The starting design is a nanobody (VHH) modelled against a CBS domain-containing protein from rosids. The binding effects and structures described here all come from prediction, not from measurement.

Target sequence, possibly a single domain of the protein: MVALRIEVLLGFNKSMLSPYLLPQVLPGNPIERIMLPLETVRPLSGSLELKKVVMRLYREPVVPIIDDWGSCIGLLHREDCCEMNAPLSTMMRSPPPCVTTTTSIGHVVDLVLKKKYKMVIVVKHNNLNGTTHGSRAVGVFTAE

Starting nanobody: EVQLVESGGGLVQAGGSLRLSCVASGISLRGSINAWYRQPPGNERDWVATIDTRNTHYADSVKGRFTVSRDNAKNTLYLQMNSLEPEDTATYYCWDMRGNIWGQGTLVTVSS

Predicted starting complex, target first:
């Protein structure tokens, strides 16, 4: 079942829905306008054992996984959990699917629908003297 | 349709045994984490036992008396309950992590 949020976003451009009612969700706008800040989804450390956090997976089908430095290194999906005593990093999908803060909403929605992602990490490139130098996870987009 | 259906509950004398079954349909139990919980009358649902791909895990109150197992060919989770005590009286539920789905429960009554 496609999430209601995705269907609402797709509908804003196609019919009599006015762009003036919800302009920030237009497919041409950057994903950063609608993304959730990374901290609001409370990422989990990859070194934690599943048994300590199983209640999160009870309520959340996917959770971002971070290393000791706060970098997002993967996504843990409830359906991949298989060992209660195992560290989360051994069951996560890595690398996480990423888009940038400037990727258009339409492109992200198309990607999510095509690949059936439940969550995509939004990154911001670190620039030094006009050259891209690494990236930092700043948010997520979820298909819920 | 995805569902879990428990069976095997009933009335048993203290010291007796029961075997509970939980049949999954629409989803495979292979590779997942499955658990049994129980809800005593008037109380909250308590964890009983868990089986994952490598190990089984038990609440202290049931260790040595209960055994959780899984038959992947029959897509069925089991709970063998031995040396039953009146405190084991509860509705027993199975749970599957992959689908995040519960069964409807089966009542176990242990009389003294």
């Amino acid at each position: 079942m496609v999430a209601l949020r995705i269907e609402v976003l797709l509908g804003f451009n196609k019919s009599m829905l006015s762009p003036y009612l919800l302009p920030q969700v237009l497919p041409g706008n950057p994903i950063e306008r609608i993304m959730l800040p990374l901290e609001t989804v409370r990422p989990l450390s990859g070194s934690l054992e599943l048994k300590k956090v199983v209640m999160r997976l009870y309520r959340e089908p996917v959770v971002p996984i971070i290393d000791d430095w706060g970098s997002c290194i993967g996504l843990l999906h409830r359906e991949d959990c298989c060992e209660m005593n195992a560290p989360l990093s051994t069951m996560m999908r890595s690398p996480p699917p990423c888009v940038t803060t400037t990727t258009s909403i339409g492109h992200v929605v198309d990607l999510v629908l095509k690949k059936k992602y439940k969550m995509v990490i939004v990154v911001k490139h670190n620039n030094l003297n006009g050259t891209t130098h690494g990236s930092r996870a700043v948010g997520v987009f979820t298909a819920e | 349709e995805v569902q879990l259906v428990e069976s095997g509950g009933g009335l048993v004398q203290a010291g007796g045994s029961l075997r509970l079954s939980c049949v999954a349909s629409g989803i495979s139990l292979r590779g997942s984490i499955n658990a049994w919980y129980r809800q005593p009358p008037g109380n909250e649902r308590d964890w009983v036992a868990t089986i994952d791909t490598r190990n089984t895990h038990y609440a202290d109150s049931v260790k040595g008396r209960f055994t959780v197992s899984r038959d992947n060919a029959k897509n069925t989770l089991y709970l063998q309950m031995n040396s039953l005590e009146p405190e084991d009286t509860a509705t027993y539920y199975c749970w599957d992590m992959r689908g995040n789905i519960w069964g409807q429960g089966t009542l176990v009554t242990v009389s003294s």

Residues are numbered sequentially along each chain, not by an antibody convention.

The nanobody's CDR1 and CDR2 meet a target loop. Binder Ile33 lies against target Cys81, Cys82 and Met84, binder Asp52 and Thr53 hydrogen-bond to the loop's backbone, and binder Arg54 forms a salt bridge with target Glu83. Binder Thr50 and His57 also touch target Met84.

CDR3 faces mostly helical residues. Binder Met97 rests on target Val54, Arg78 and Cys81, and binder Arg98 on target Glu79. The binder's Trp95, Asn100 and framework Trp102 gather around target Tyr58.

Each mutant is built on, and compared with, the best design so far, called the template.

## Mutant 1

Q: What do D52W in CDR2 and R98S in CDR3 do together?

A: The pair scores far below the starting design. Binder Asp52 hydrogen-bonds to the backbone of target Met84, and binder Arg98 leans on target Glu79. The mutant cannot be placed reliably, so its contacts are unknown and neither edit can be singled out.

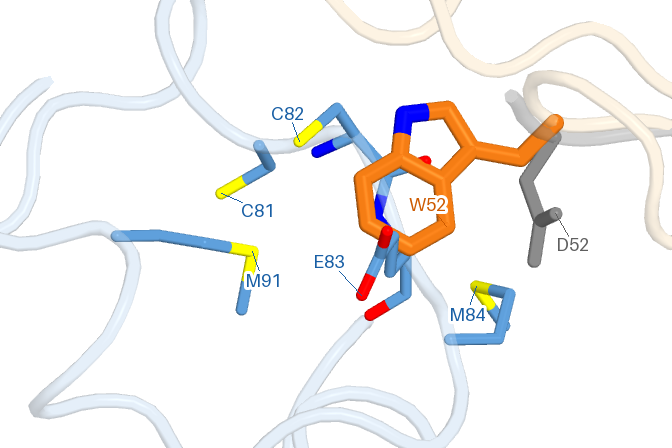
D52W laid onto the earlier design's pose, with the old side chain in gray, the new one in orange and target Cys81, Cys82, Glu83, Met84 and Met91 in blue. These views use one predicted model apiece and draw its polar contacts as dashes; the text follows the consensus of the predictions, so the two can differ.

## Mutant 2

Q: How does N100I in CDR3 fare?

A: It is strongly disfavored by the calculation. Binder Asn100 hydrogen-bonds to the backbone of target Tyr58 and touches target Arg78. No dependable pose emerges with isoleucine, perhaps because its nonpolar, branched side chain cannot make that bond.

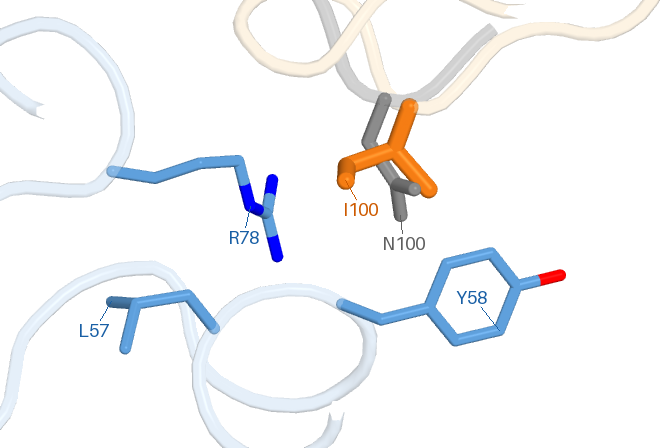
N100I beside target Leu57, Tyr58 and Arg78.

## Mutant 3

Q: What follows from H57Y in CDR2 with M97F in CDR3?

A: The combination is predicted to improve binding, and both edits enter the template. Binder Tyr57 keeps histidine's contact with target Met84 and adds a hydrogen bond to Asn85. Binder Phe97 retains methionine's partners, reaches target Leu57 and bonds through its backbone to target Arg78. Its ring plausibly fills this largely hydrophobic patch better.

Next door, binder Arg98 gains contact with target Asp80 and hydrogen bonds to the backbone of Glu79 and Cys81. This mutant alone cannot divide the credit between the edits.

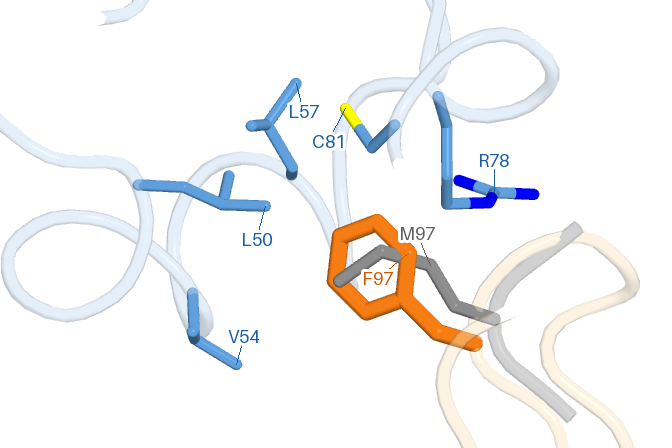
M97F among target Leu50, Val54, Leu57, Arg78 and Cys81.

## Mutant 4

Q: What is the effect of D52Y with N100K?

A: The mutant underperforms badly in silico. It replaces binder Asp52 and Asn100, compact polar residues that bond to the target backbone at Met84 and Tyr58, respectively. Larger side chains may not fit those positions, but there is no trustworthy pose to check.

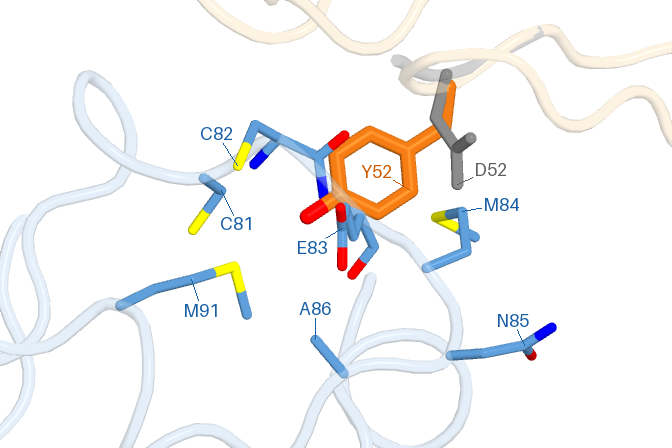
D52Y laid onto the earlier design's pose, near target Cys81 through Ala86 and Met91.

## Mutant 5

Q: How does G31S in CDR1 compare with the template?

A: It scores far below it. Glycine and serine alike only graze target Cys81 and Cys82. Elsewhere, binder Arg98 loses its contact with target Asp80 and its bond to the Cys81 backbone. The effect may be indirect, as the local contacts do not explain it.

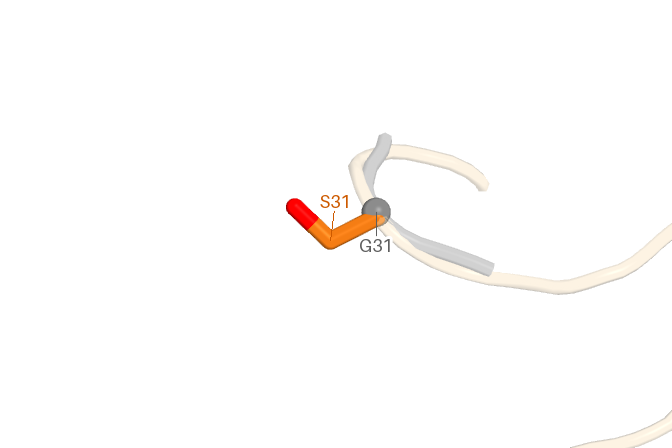
G31S, with no target residue near enough to draw.

## Mutant 6

Q: What happens with N100D?

A: The edit is predicted to impair binding. Binder Asp100 still touches target Tyr58 and Arg78, but the hydrogen bond to the Tyr58 backbone disappears. Asparagine can donate a hydrogen bond and charged aspartate cannot, which suggests that a donor matters here. Binder Tyr57 also loses its bond to target Asn85, and binder Thr53 its packing against target Cys82.

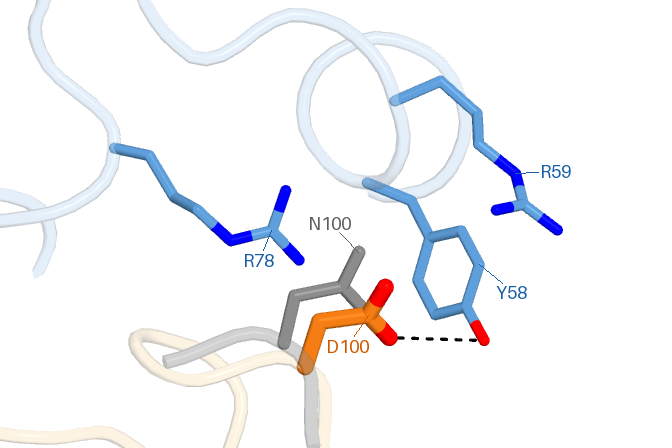
N100D near target Tyr58, Arg59 and Arg78.

## Mutant 7

Q: What comes of pairing G31F with Y57Q?

A: The mutant scores about level with the template, and neither edit is kept. Binder Phe31, like glycine, only brushes the target loop. Binder Gln57 gives up tyrosine's hold on target Met84 and scarcely reaches Asn85. New contacts, from binder Ile33 to target Glu83 and binder Phe97 to target Leu50, may compensate. Since phenylalanine is tolerated here, bulk alone is unlikely to explain G31S.

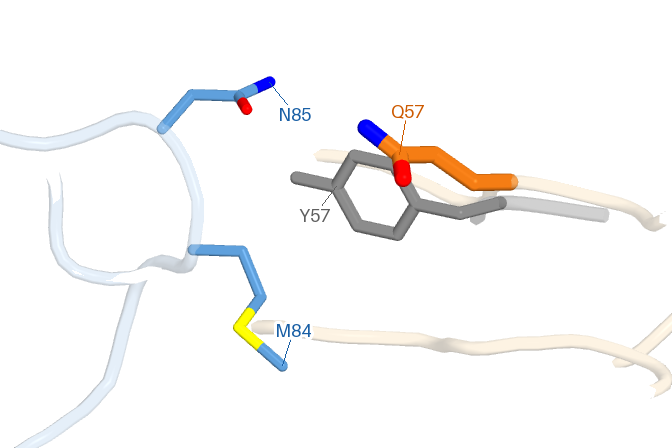
Y57Q next to target Met84 and Asn85.

## Mutant 8

Q: How does the design respond to R98W?

A: The calculation heavily disfavors it. Binder Arg98 lies along target Glu79 and Asp80 and hydrogen-bonds to the backbone of Glu79 and Cys81. Tryptophan yields no credible placement, probably because a rigid, neutral ring cannot replace a flexible, positive donor on this acidic stretch.

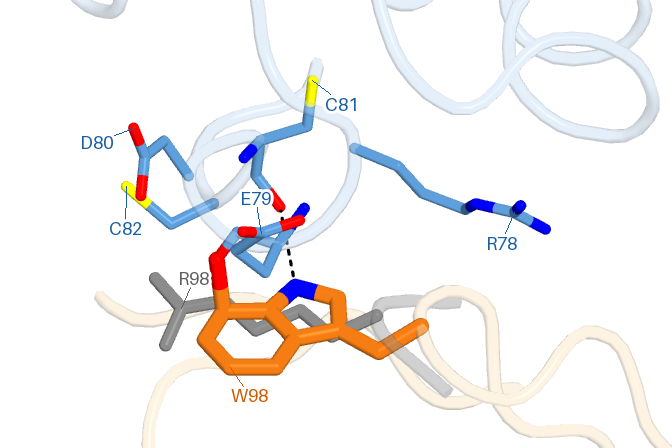
R98W alongside target Arg78 through Cys82.

## Mutant 9

Q: What does the larger ring of F97W do?

A: It underperforms the template in silico. Binder Trp97 keeps phenylalanine's packing partners and adds target Leu50. However, binder Arg98 loses its links to target Asp80 and Cys81, and binder Tyr57 its bond to target Asn85. The extra bulk may shift the rest of the interface.

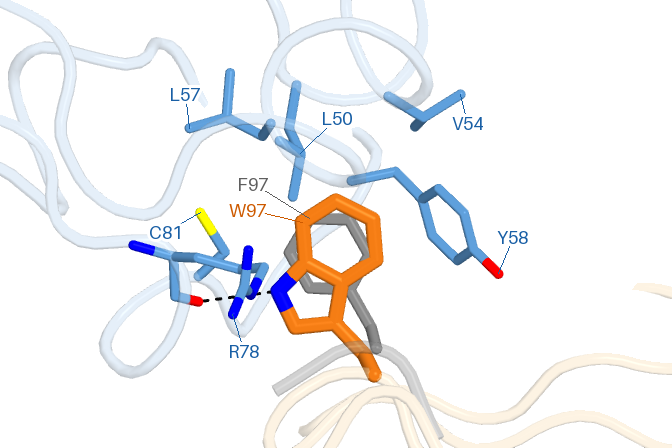
F97W among target Leu50, Val54, Leu57, Tyr58, Arg78 and Cys81.

## Mutant 10

Q: What happens when Y57H restores the original histidine?

A: The reversal is predicted to be harmful. Binder Tyr57 rests on target Met84 and bonds to Asn85, whereas histidine here only skims Asn85. Because Phe97 stays, this isolates a contribution from tyrosine, plausibly through its longer reach.

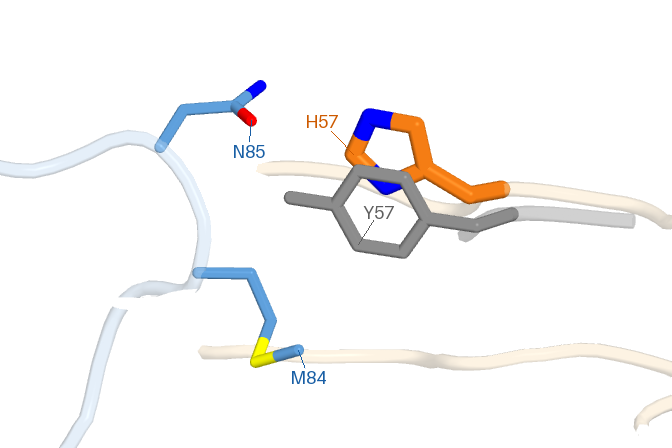
Y57H beside target Met84 and Asn85.

## Mutant 11

Q: How does T53V in CDR2 fare?

A: It is predicted to be harmless, with no real gain, so threonine stays. Valine lacks the hydroxyl that bonds to the backbone of target Cys82, but keeps the packing and the backbone-to-backbone bond. Binder Ile33 also gains contact with target Glu83. The hydroxyl appears dispensable.

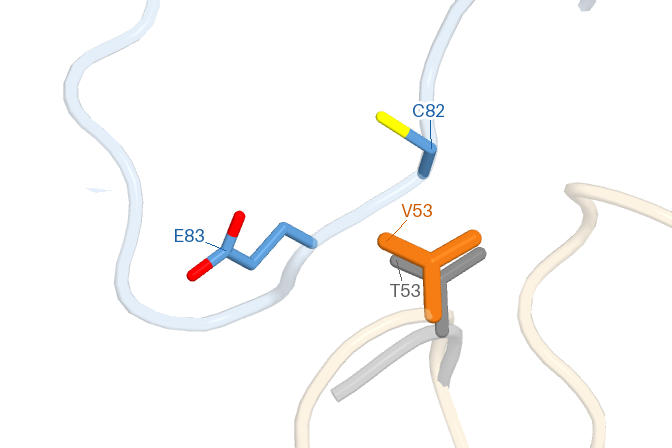
T53V by target Cys82 and Glu83.

## Mutant 12

Q: What does G99K in CDR3 do?

A: It outperforms the template in silico and is carried forward. Binder Gly99 has no lasting target contact, and lysine merely grazes target Arg78, so contacts do not explain the gain. Added positive charge near the target's acidic stretch, or a less flexible CDR3, might contribute.

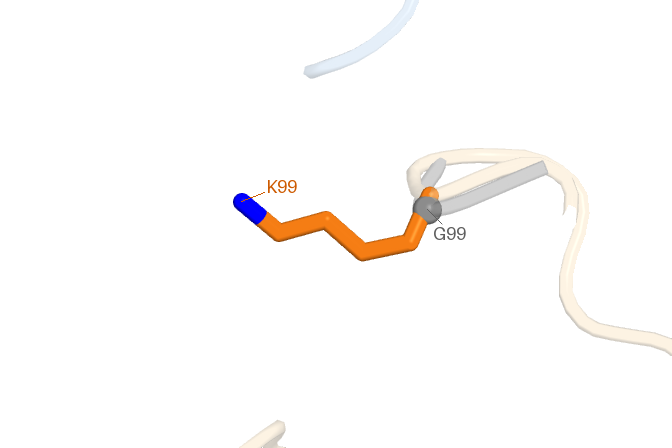
G99K, with no target residue within drawing range.

## Mutant 13

Q: What results from T53S together with F97L?

A: The pair is predicted to impair binding severely. Binder Ser53 preserves threonine's contacts with target Cys82. Binder Leu97 still meets target Val54 and Arg78 but loses Leu57 and Cys81. Binder Arg98 no longer packs against target Asp80, and the hydrogen bond to target Tyr58 passes from binder Trp102 to binder Tyr37. An underfilled hydrophobic patch is a plausible cause, though neither edit is tested alone.

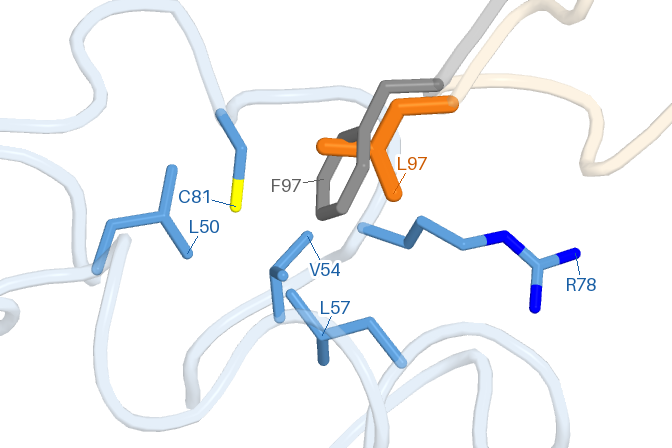
F97L among target Leu50, Val54, Leu57, Arg78 and Cys81.

## Mutant 14

Q: Where does Y57R leave the design?

A: It scores far below the template, in which binder Tyr57 lies against target Met84 and Asn85. Arginine leaves both and makes only glancing contact with target Lys51, a like charge. Binder Thr50 picks up target Met84, while binder Trp95 loses target Tyr58. A flexible, charged chain seems a poor substitute for the ring.

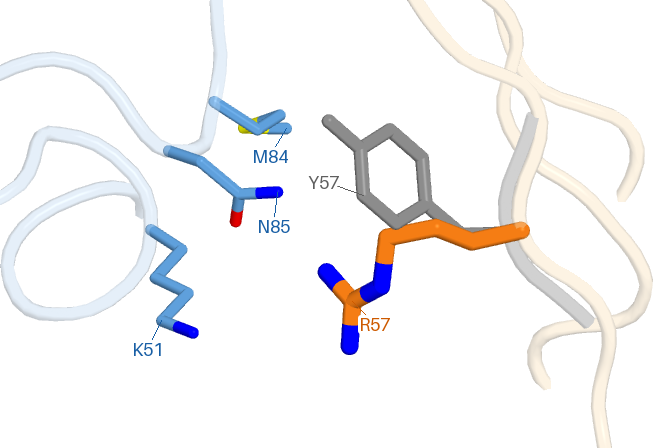
Y57R with target Lys51, Met84 and Asn85.

## Mutant 15

Q: What is the effect of I33H in CDR1?

A: It is predicted to be very harmful. Binder Ile33 nestles against target Cys81, Cys82 and Met84, and histidine leaves the nanobody without a convincing pose. A polar ring presumably suits these sulfur-containing, largely nonpolar residues less well.

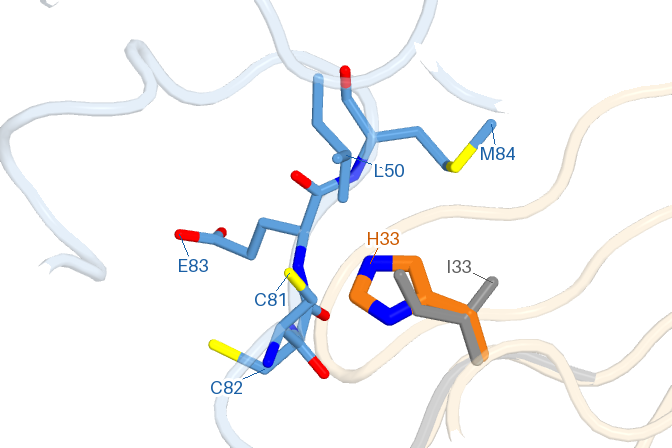
I33H laid onto the earlier design's pose, near target Leu50 and Cys81 through Met84.

## Mutant 16

Q: How does W95M in CDR3 fare?

A: The calculation favors it, and it joins the template. Binder Trp95 touches target Tyr58, whereas methionine makes no persistent target contact. Binder Phe97 now reaches Tyr58 instead, so removing the bulky indole may let that ring settle more fully against the target.

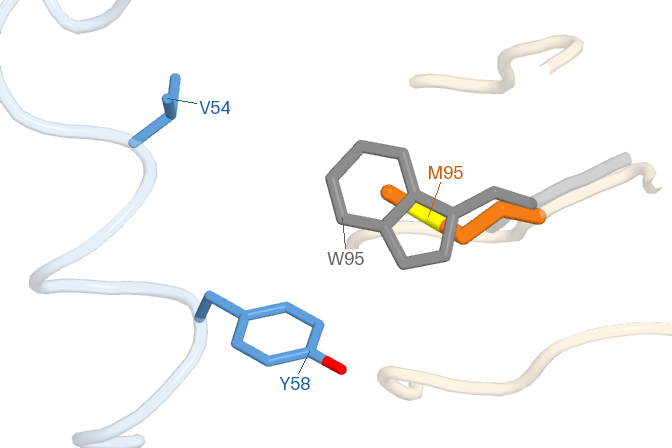
W95M near target Val54 and Tyr58.

## Mutant 17

Q: What happens with R98K, which keeps the positive charge?

A: The mutant scores below the template. Binder Arg98 hydrogen-bonds to target Arg78 and to the backbone of Glu79, Asp80 and Cys81, while lysine retains only packing against Glu79. Charge alone appears insufficient, probably because arginine's broad guanidinium group can bridge backbone carbonyls that lysine's amine cannot span.

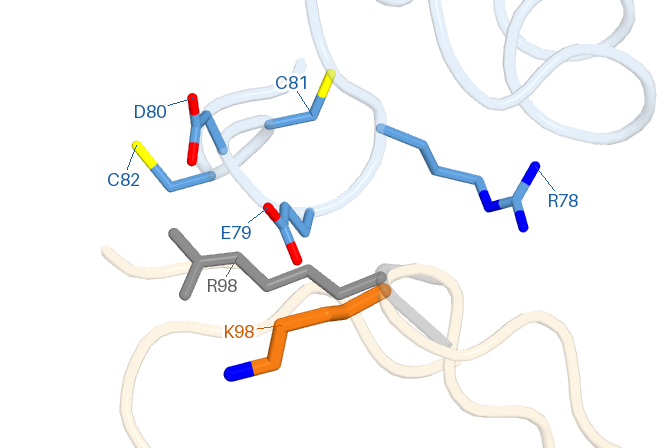
R98K alongside target Arg78 through Cys82.

## Mutant 18

Q: What does D52G do?

A: It underperforms by a wide margin in silico. Binder Asp52 touches target Glu83 and bonds to the Met84 backbone, and with glycine no reliable pose is found. Unlike the earlier paired edits, this one isolates the position and suggests that the aspartate anchors CDR2.

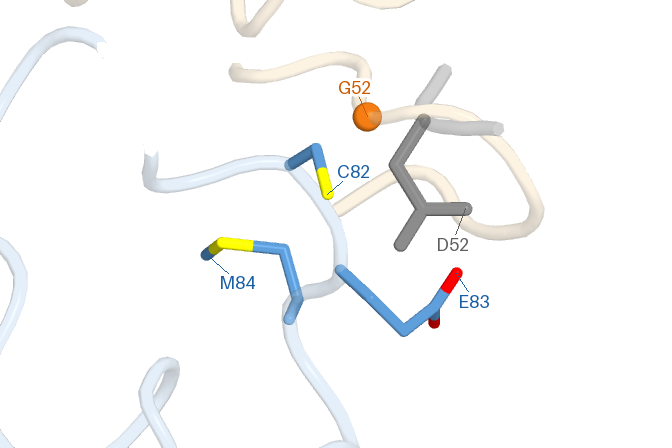
D52G beside target Cys82, Glu83 and Met84.

## The resulting design

The best design overall is mutant 16, which carries H57Y, W95M, M97F and G99K. It scores far above the starting nanobody, and its interface is modelled with confidence.

Final sequence: EVQLVESGGGLVQAGGSLRLSCVASGISLRGSINAWYRQPPGNERDWVATIDTRNTYYADSVKGRFTVSRDNAKNTLYLQMNSLEPEDTATYYCMDFRKNIWGQGTLVTVSS

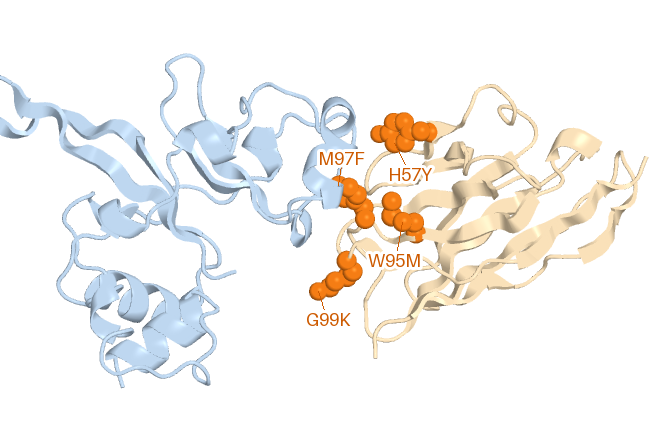
The whole final complex, with the target in pale blue, the binder in pale orange and the side chains that differ from the start as orange spheres.

## What this target wants

On the target loop, the predictions favor hydrophobic binder Ile33, backbone-bonding Asp52 and a tyrosine at binder position 57 against target Met84 and Asn85. Binder position 53 accepts threonine or valine. Binder Arg54 keeps its salt bridge to target Glu83, although no edit tests it.

On the helices, they favor binder Phe97 over target Val54, Leu57 and Tyr58, binder Arg98 along the target backbone from Glu79 to Cys81, and binder Asn100 as a likely donor to the backbone of target Tyr58. Binder Met95 and Lys99 are predicted to be helpful despite making little or no direct contact.

The calculations argue against replacing binder Asp52, Arg98 or Asn100, even with close relatives in the case of the latter two. They also disfavor histidine at binder position 33, histidine or arginine at 57, tryptophan and possibly leucine at 97, and, for unclear reasons, serine at 31. Overall, they favor closely fitted hydrophobic side chains beside polar groups that reach the target's exposed backbone.